# Fitting an antibody Fv to a fungal DUF967 domain

A helical surface that mixes greasy side chains with acids and bases poses a double problem: a binder must cover the nonpolar part without leaving nearby charges buried and unpaired. The target here, a DUF967 domain protein from Dikarya, offered such a surface. All structures were computed, and every effect on binding was a prediction from a model's assessment of the interface, not a measurement.

Target sequence: MSSATFKPVAKSPTDLDEILRIEESLVVPHFTTSDAFDLGLLLQTRLADASKPALISIVAPSGLAAPLSPTRTLFQCSARAGVSPDNEVWVARKAQTVFRFGVSSWYMGQKLKGDEKLFAAKFGLSPTDASKYAIHGGAVPVRVKGVEAPVAVVIVSGLSQDEDNGVVVEVLQEWIKTA

Starting Fv: VH: QVQLQESGAELVRPGASVKLSCKASGYTSKRSPMNWVKQRPGQGLEWIGNINIYSGKTNYNQKFKDKATLTVDKSSNTAYIQLSSPTSEDSAVYYCTRRLLFTYYWGQGTTLTVSA VL: DIQLTQSPALMSASPGEKVTMTCSASSSDNDMYWYQQKPRSSPKPWIYLTSNLESGVPARFSGSGSGTSYSLTISSMEAEDAATYYCQQTNKNLNTFGGGTKLELK

Here is the predicted structure of the unmutated complex.
Amino acid sequence: MSSATFKPVAKSPTDLDEILRIEESLVVPHFTTSDAFDLGLLLQTRLADASKPALISIVAPSGLAAPLSPTRTLFQCSARAGVSPDNEVWVARKAQTVFRFGVSSWYMGQKLKGDEKLFAAKFGLSPTDASKYAIHGGAVPVRVKGVEAPVAVVIVSGLSQDEDNGVVVEVLQEWIKTA
Amino acid sequence: QVQLQESGAELVRPGASVKLSCKASGYTSKRSPMNWVKQRPGQGLEWIGNINIYSGKTNYNQKFKDKATLTVDKSSNTAYIQLSSPTSEDSAVYYCTRRLLFTYYWGQGTTLTVSA
Amino acid sequence: DIQLTQSPALMSASPGEKVTMTCSASSSDNDMYWYQQKPRSSPKPWIYLTSNLESGVPARFSGSGSGTSYSLTISSMEAEDAATYYCQQTNKNLNTFGGGTKLELK
């Protein structure tokens, strides 16, 4: 199924300082709904020939900064046919991690060695609230110059978590290079 | 599929202004500029500059700043290069190229001949 | 501005020989791209991000390098590999090409 035209996703780094350095470099001068649409289409193009379908989502906060606040969808699309409804659950969970902690869901997973029970305990989360987060790679913050909190989150769900994170980072880096 | 269609070959006299075109079709990122590249017969590739089709923002190789003017028609997704006061040194193939993700897509090239 | 110096400008190889050509950069913070060009054809993307082969490029090709020193290698020359090879770097939408290495079949 995977075509010879799909370029492999580079492995995501596992060193926490390197992950943060990369994410801190993912800063744009502005991030409009037009930017989100264009970035979403670029992600769709990147993932169209992948061996597995993936759900692409770009979300923003809908006003409140509190944990688990509602989000506003700026872009959502299947990269190809075959995404499942469960991918939407993963997208929502990964996004909440980024909005709360200001780092990628990959960073949180690496910091906690994938231990979701440790995550819940460390942050005092009830089982119900813990289920609304994910520490699996694939959600990455978008930051605007001069704004301290992420203005949006870019999410991919459907490949391995390493690949989900890697593809978002590489497309954001490409996006920024062409600004 | 990204496709770049360049205008046809041109034969001009020295000093006669010339304008070459490159029409983009398929997916086109608003951020990825159209690049222009010159290649004289038997010689290497020289980057002239680029222009963002959506915004009109330009970047020029200093060597070509006074020779080339890059413009766009956003409604037709077409980029242009205009060469001022052409001489025989401007005889070359002119390519347009743009980057999408990690790949550069190239037009077929336009041959410009400047002759008396 | 980036300057790229390719070496050698011209080389020959017999079928089966290993071929290595180099591209030296004046700046160390960019990825390297390589193109193959045959007469009367536009340049074809060949290697992206220093070491990754474009789709359809034979496995006998490889790219390597870091910092200011990069290379393209053909493990075993074939007749179809005779072409001119260009390196390229891009930095903040500014582009530079090397002068090219012409590879001829001996």

Numbering is sequential along each chain rather than by an antibody scheme. Binder residues carry VH or VL, and residues without a prefix are the target's. The site combined D38, L42, T45 and R46 on one helical stretch with E174, W175, K177 and T178 on another, plus K7 in a loop. Each mutant was made from and compared with the reference, the best design up to then.

## VH L101->V, VL Y48->R and VL S55->N

These replacements together made predicted affinity much lower. VH L101 in CDR-H3 had rested against L42, T45 and R46, framework VL Y48 against K7, and VL S55 in CDR-L2 against T5. The mutant could not be placed reliably. Shortening the leucine or putting a positive charge beside K7 could each have hurt.

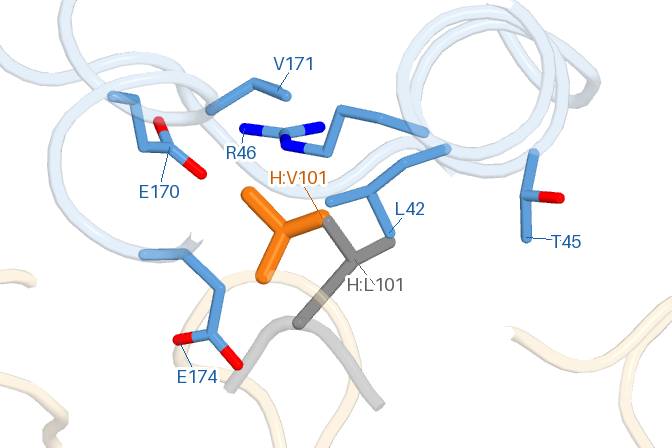
VH L101->V near L42, T45 and R46, with old side chains gray, new ones orange and target residues blue in this and the other close-ups. Here and below, any dashes link polar atoms that lie close in one sampled model; the discussion ignores those that don't recur across predictions.

## VH K30->M, VL Y48->W and VL N93->Q

This mutant was predicted to bind far worse. VH K30 in CDR-H1 had touched D38 and hydrogen-bonded to it through its own backbone, VL Y48 had lain against K7, and VL N93 in CDR-L3 had bonded to the T178 backbone. With no dependable model of the complex, the cause remained unclear.

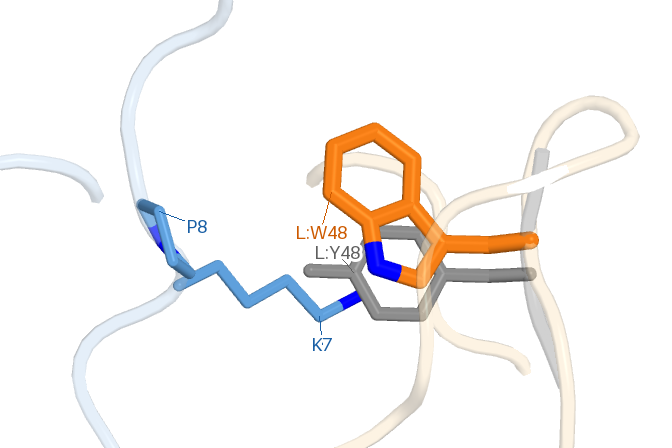
VL Y48->W beside K7 and P8.

## VH Y27->W

Tryptophan at this CDR-H1 position gave higher predicted affinity and was carried forward. The tyrosine had hydrogen-bonded to D38 and L42 and leaned on L41 and L42, whereas the tryptophan made no lasting target contact. VH T28 gained a hydrogen bond to T45, and VH K30 stopped packing against D38. The loop may have settled more favorably, but the contacts alone did not explain the gain.

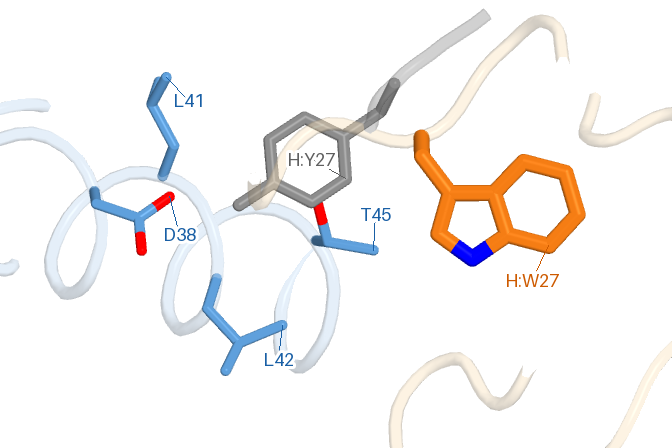
VH Y27->W with D38, L41, L42 and T45.

## VH L101->R

Predicted affinity was much lower with this single replacement. The leucine's contacts with L42, T45 and R46 gave way to an uncertain binding mode. A long, positive side chain probably suited neither the nonpolar L42 nor the like-charged R46.

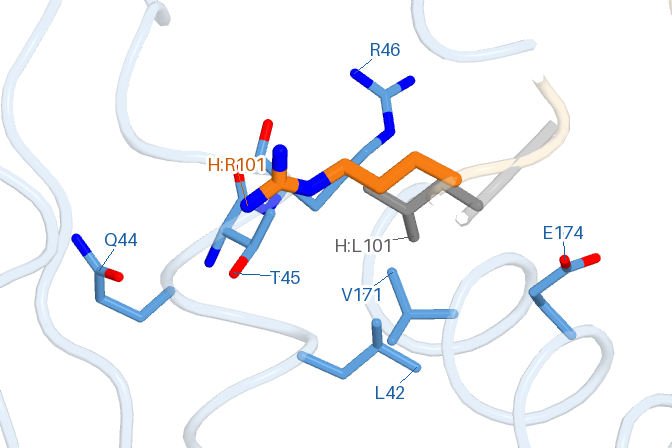
VH L101->R laid onto the earlier design's pose, near L42, T45 and R46.

## VH R99->F, VL Y48->Q and VL S55->N

The combination was predicted to bind much worse, and no reliable complex emerged. VH R99 in CDR-H3 had formed a salt bridge with E174, which phenylalanine cannot do. VL Y48 also lost the ring that had met K7, while VL S55 had only grazed T5. Their shares in the loss could not be separated.

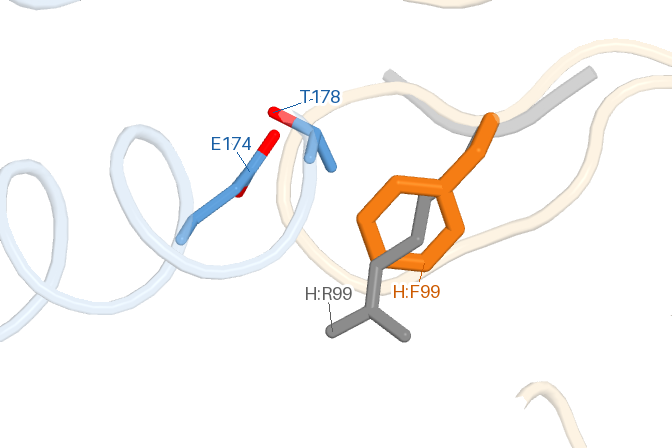
VH R99->F beside E174 and T178.

## VH S29->Y, VL T50->A and VL N91->L

Predicted affinity was higher, and all three replacements entered the reference. VH S29 in CDR-H1 had hydrogen-bonded to D38. The tyrosine instead bridged the helices, its ring against L42 and W175 and a hydrogen bond reaching T178. VH R31 traded its bond to the W175 backbone for one to the S34 backbone, a salt bridge with D35 and packing on D38. VH K30 lost its bond to D38, and VH F102 its contact with R46.

Neither VL position contacted the target steadily, before or after. The tyrosine was therefore the likeliest contributor, though it was not tested alone.

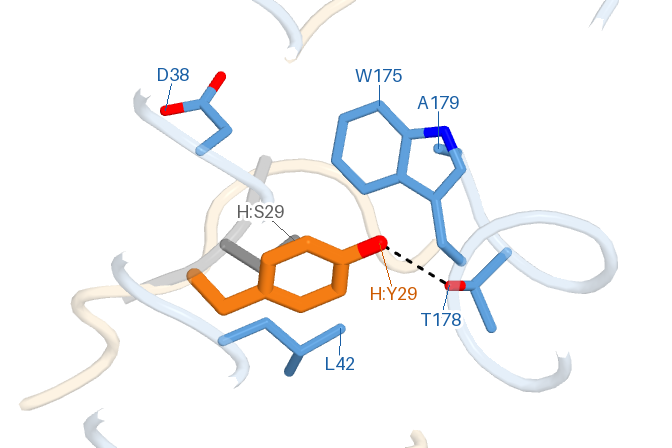
VH S29->Y among D38, L42, W175 and T178.

## VH Y29->G, VH L100->F and VL Y48->F

This set left predicted affinity far lower, with no trustworthy placement. Glycine removed the ring between L42 and W175 along with the bond to T178, a plausible cause. However, VH L100 in CDR-H3, which had only brushed L42, T45 and E174, grew bulkier at the same time, and VL Y48 near K7 lost its hydroxyl.

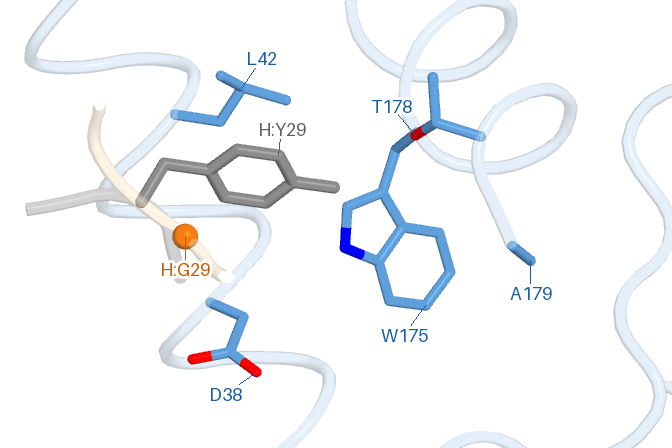
VH Y29->G with L42, W175 and T178.

## VH Y29->D, VH R99->Y and VH F102->M

The mutant was predicted to bind worse. VH D29 touched L42 but no longer W175 or T178, and VH R31 lost its contacts with S34, D35 and D38. VH Y99 offered E174 a hydrogen bond in place of the salt bridge. In CDR-H3, VH M102 kept the phenylalanine's contact with E170 and added K7. That addition apparently did not offset the losses.

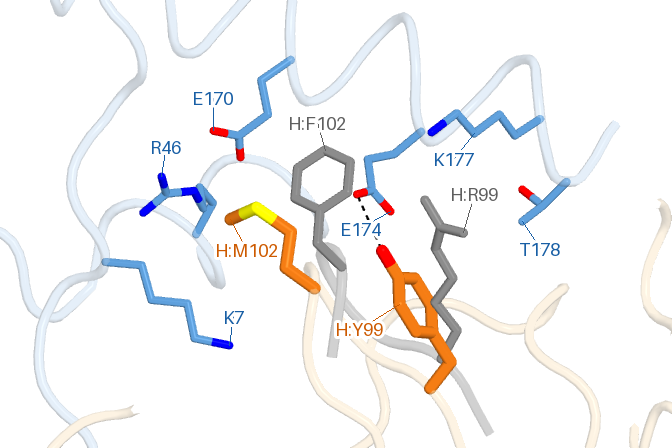
VH F102->M and VH R99->Y near K7, E170 and E174.

## VH Y29->L, VL D31->S and VL S55->N

Here predicted affinity was much lower. VH L29 lay against L41 and L42 without reaching W175 or T178, and VH T28 and VH R31 lost their bonds to T45 and S34. In CDR-L1, VL S31 reduced the aspartate's salt bridge with K177 to a hydrogen bond. VL N55 gained contact with T5, seemingly poor compensation for losing both the bridging ring and a charge pair.

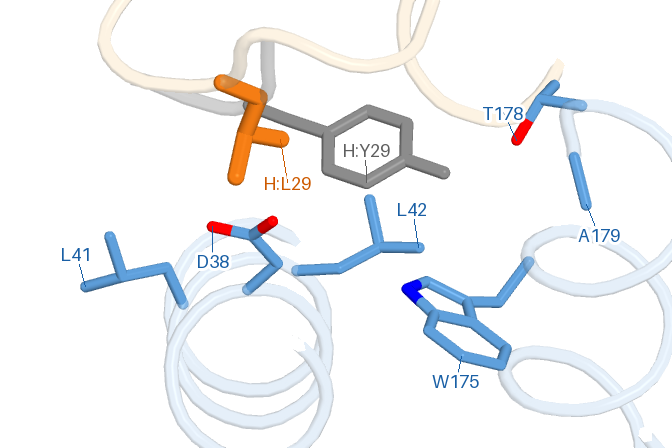
VH Y29->L with L41, L42, W175 and T178.

## VH Y54->S and VH F102->L

Predicted affinity was essentially unchanged, and the reference stayed. Serine in CDR-H2 gave up the tyrosine's hydrogen bond to S34, while VH L102 retained contact with E170 and also touched K7. VH R31 let go of S34, and VH P33 of T178. Unless the effects cancelled, neither aromatic ring was essential.

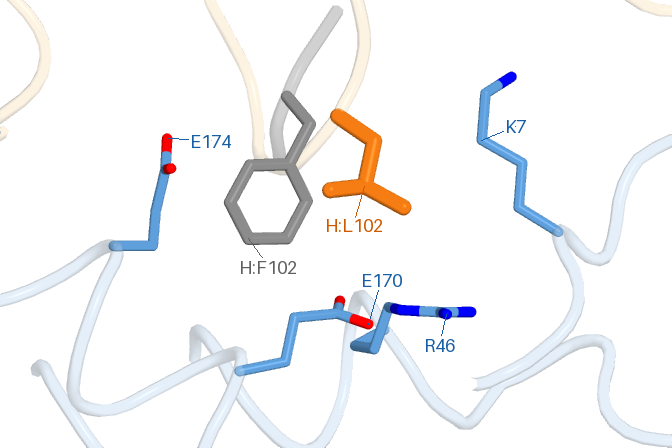
VH F102->L near K7 and E170.

## VH T103->Y

This CDR-H3 mutant was predicted to bind about as well as the reference and was not kept. The threonine's hydrogen bond to K7 was exchanged for packing against S3. The VL E54 salt bridge with K7 and the VH T28 bond to T45 also disappeared, while VH F102 picked up R46 and E174. The polar links to K7 thus looked replaceable.

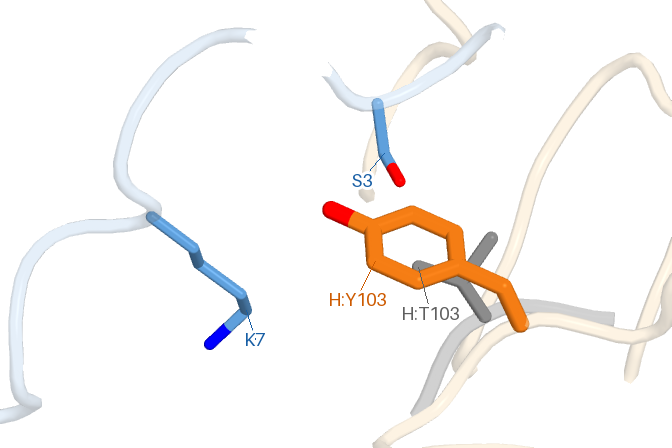
VH T103->Y with S3 and K7.

## VH L100->Y and VH L101->D

Together these gave far lower predicted affinity and no credible complex. VH L100 had made only glancing contacts, but VH L101 had covered L42, T45 and R46, with its backbone bonded to E174. Aspartate might have paired with R46, but it also brought charge toward L42 and the acidic E174. Crowding by the tyrosine was another possibility.

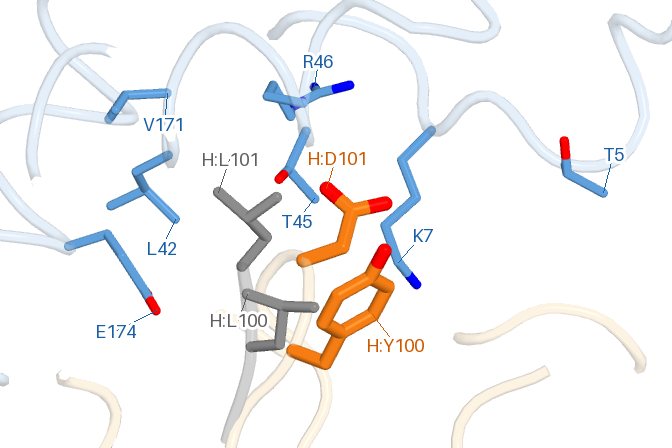
VH L101->D and VH L100->Y near L42, T45, R46 and E174.

## VH Y54->W, VH R99->N and VH L101->N

Predicted affinity was lower, and the Fv shifted on the target. VH W54 lost the bond to S34, and VH N99 scarcely reached the former salt-bridge partner E174. VH N101 bonded to K7 and T45 and still touched R46, but left L42. VH Y29 moved from W175 and T178 toward D38, L41 and T45. A loosened hold on the E174 helix may have accounted for the decline.

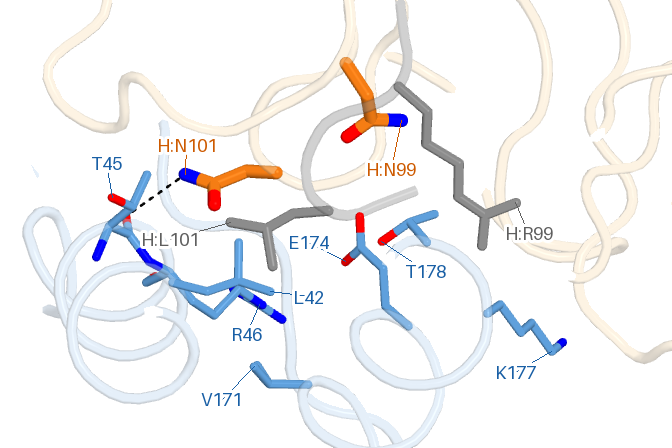
VH L101->N and VH R99->N with L42, T45, R46 and E174.

## VL Y48->F

Removing this hydroxyl made no real difference to predicted affinity, so the tyrosine stayed. Phenylalanine lay against K7 just as before, and VH R99 added contact with T178. This suggested that the earlier loss with VH Y29->G and VH L100->F had come from the VH side.

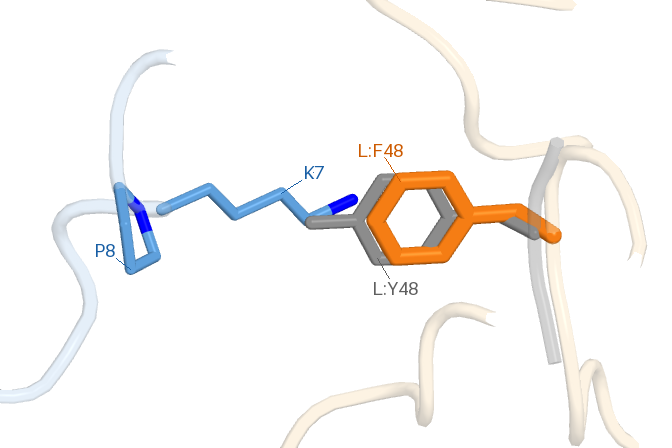
VL Y48->F beside K7 and P8.

## VH F102->G and VH T103->I

This pair was predicted to bind better and became the reference. Glycine gave up the ring's contact with E170, and its backbone hydrogen-bonded to E174. VH I103 had no steady target contact, so the threonine's bond to K7 went, as did the VL E54 salt bridge. VH R99 gained contact with T178. A more flexible loop may have presented its backbone better to E174, although neither replacement was isolated.

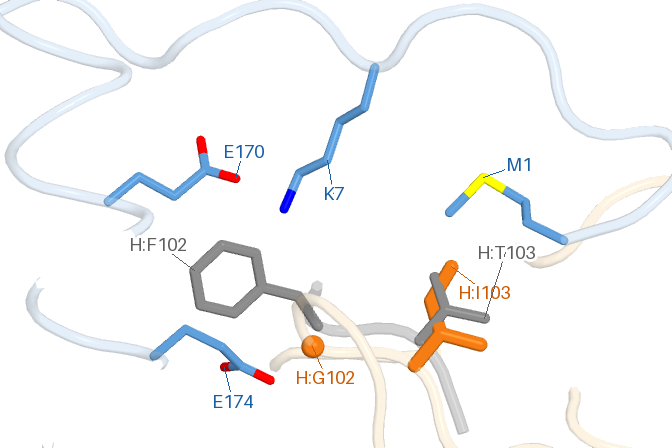
VH F102->G and VH T103->I near K7, E170 and E174.

## VH L101->I and VL L49->F

Predicted affinity was lower with these replacements. Isoleucine kept the leucine's contacts with L42, T45, R46 and E174 and added a backbone bond to K7. VL F49 in CDR-L2 only skimmed K7, like its predecessor. VH R99 left T178, but VH N52 bonded to it and VH L100 met T45. The contacts offered no clear reason for the loss.

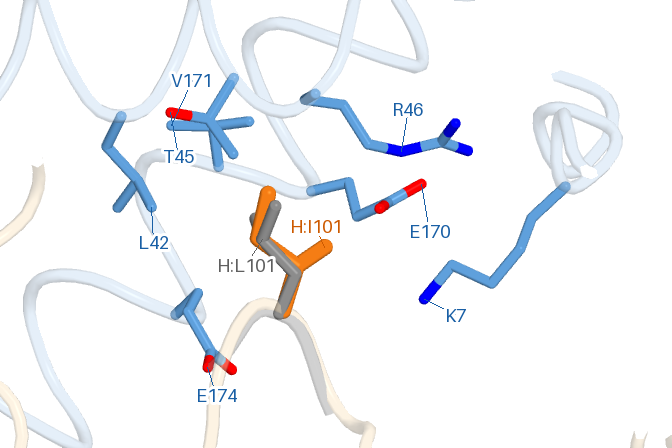
VH L101->I among L42, T45, R46 and E174.

## VH L101->Y and VH G102->M

This mutant was predicted to bind far worse. VH Y101 left L42 and T45 to lie against R46, E170, V171 and E174, with backbone bonds to K7 and E174. VH M102 touched E170 but lost the glycine's bond to E174. The ring was perhaps too large for the leucine's niche, though the methionine may also have contributed.

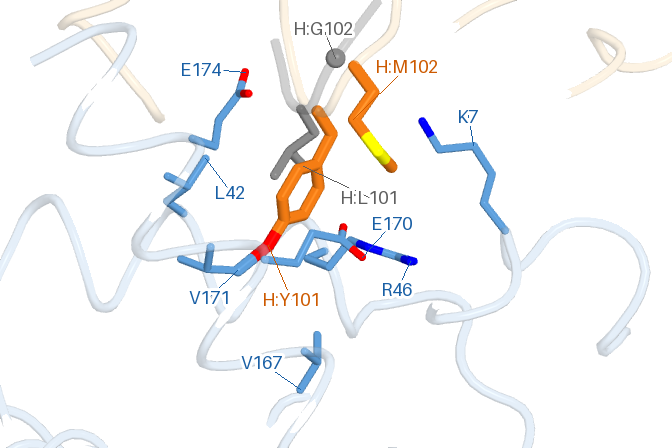
VH L101->Y and VH G102->M near L42, R46, E170 and E174.

## The resulting design and the target's preferences

The best design combined VH Y27->W, VH S29->Y, VH F102->G and VH T103->I with VL T50->A and VL N91->L. It had a confidently modelled interface and was predicted to bind far better than the starting Fv.

Final Fv: VH: QVQLQESGAELVRPGASVKLSCKASGWTYKRSPMNWVKQRPGQGLEWIGNINIYSGKTNYNQKFKDKATLTVDKSSNTAYIQLSSPTSEDSAVYYCTRRLLGIYYWGQGTTLTVSA VL: DIQLTQSPALMSASPGEKVTMTCSASSSDNDMYWYQQKPRSSPKPWIYLASNLESGVPARFSGSGSGTSYSLTISSMEAEDAATYYCQQTLKNLNTFGGGTKLELK

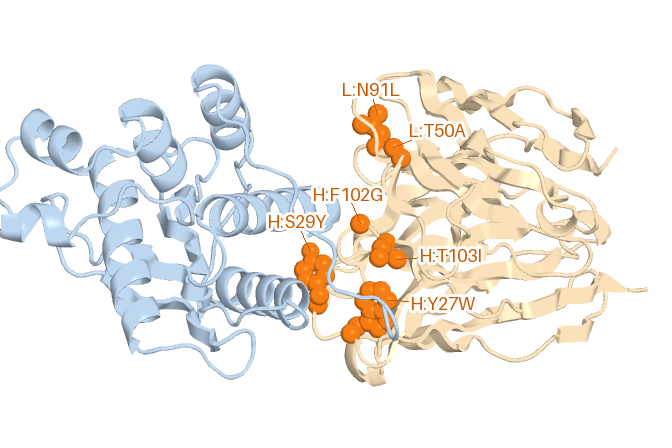
The whole final complex, with the target pale blue, the binder pale orange and side chains that differ from the start as orange spheres.

The predictions favored a nonpolar center built from leucine at VH 101, against L42, T45 and R46, and tyrosine at VH 29, spanning L42 and W175 while bonding to T178. Around it lay complementary charges: VH R31 with D35 and D38, VH R99 with E174, and VL D31 with K177. They also favored tryptophan at VH 27, apparently acting indirectly, and glycine at VH 102, tested alongside isoleucine at VH 103, with the loop backbone bonded to E174. Polar contacts with K7 and S34 seemed to matter less.

The changes to avoid were arginine at VH 101 and, more tentatively because they came in combinations, other replacements there, loss of the VH 29 ring, aromatics at VH 100 and removal of the charges facing E174 and K177.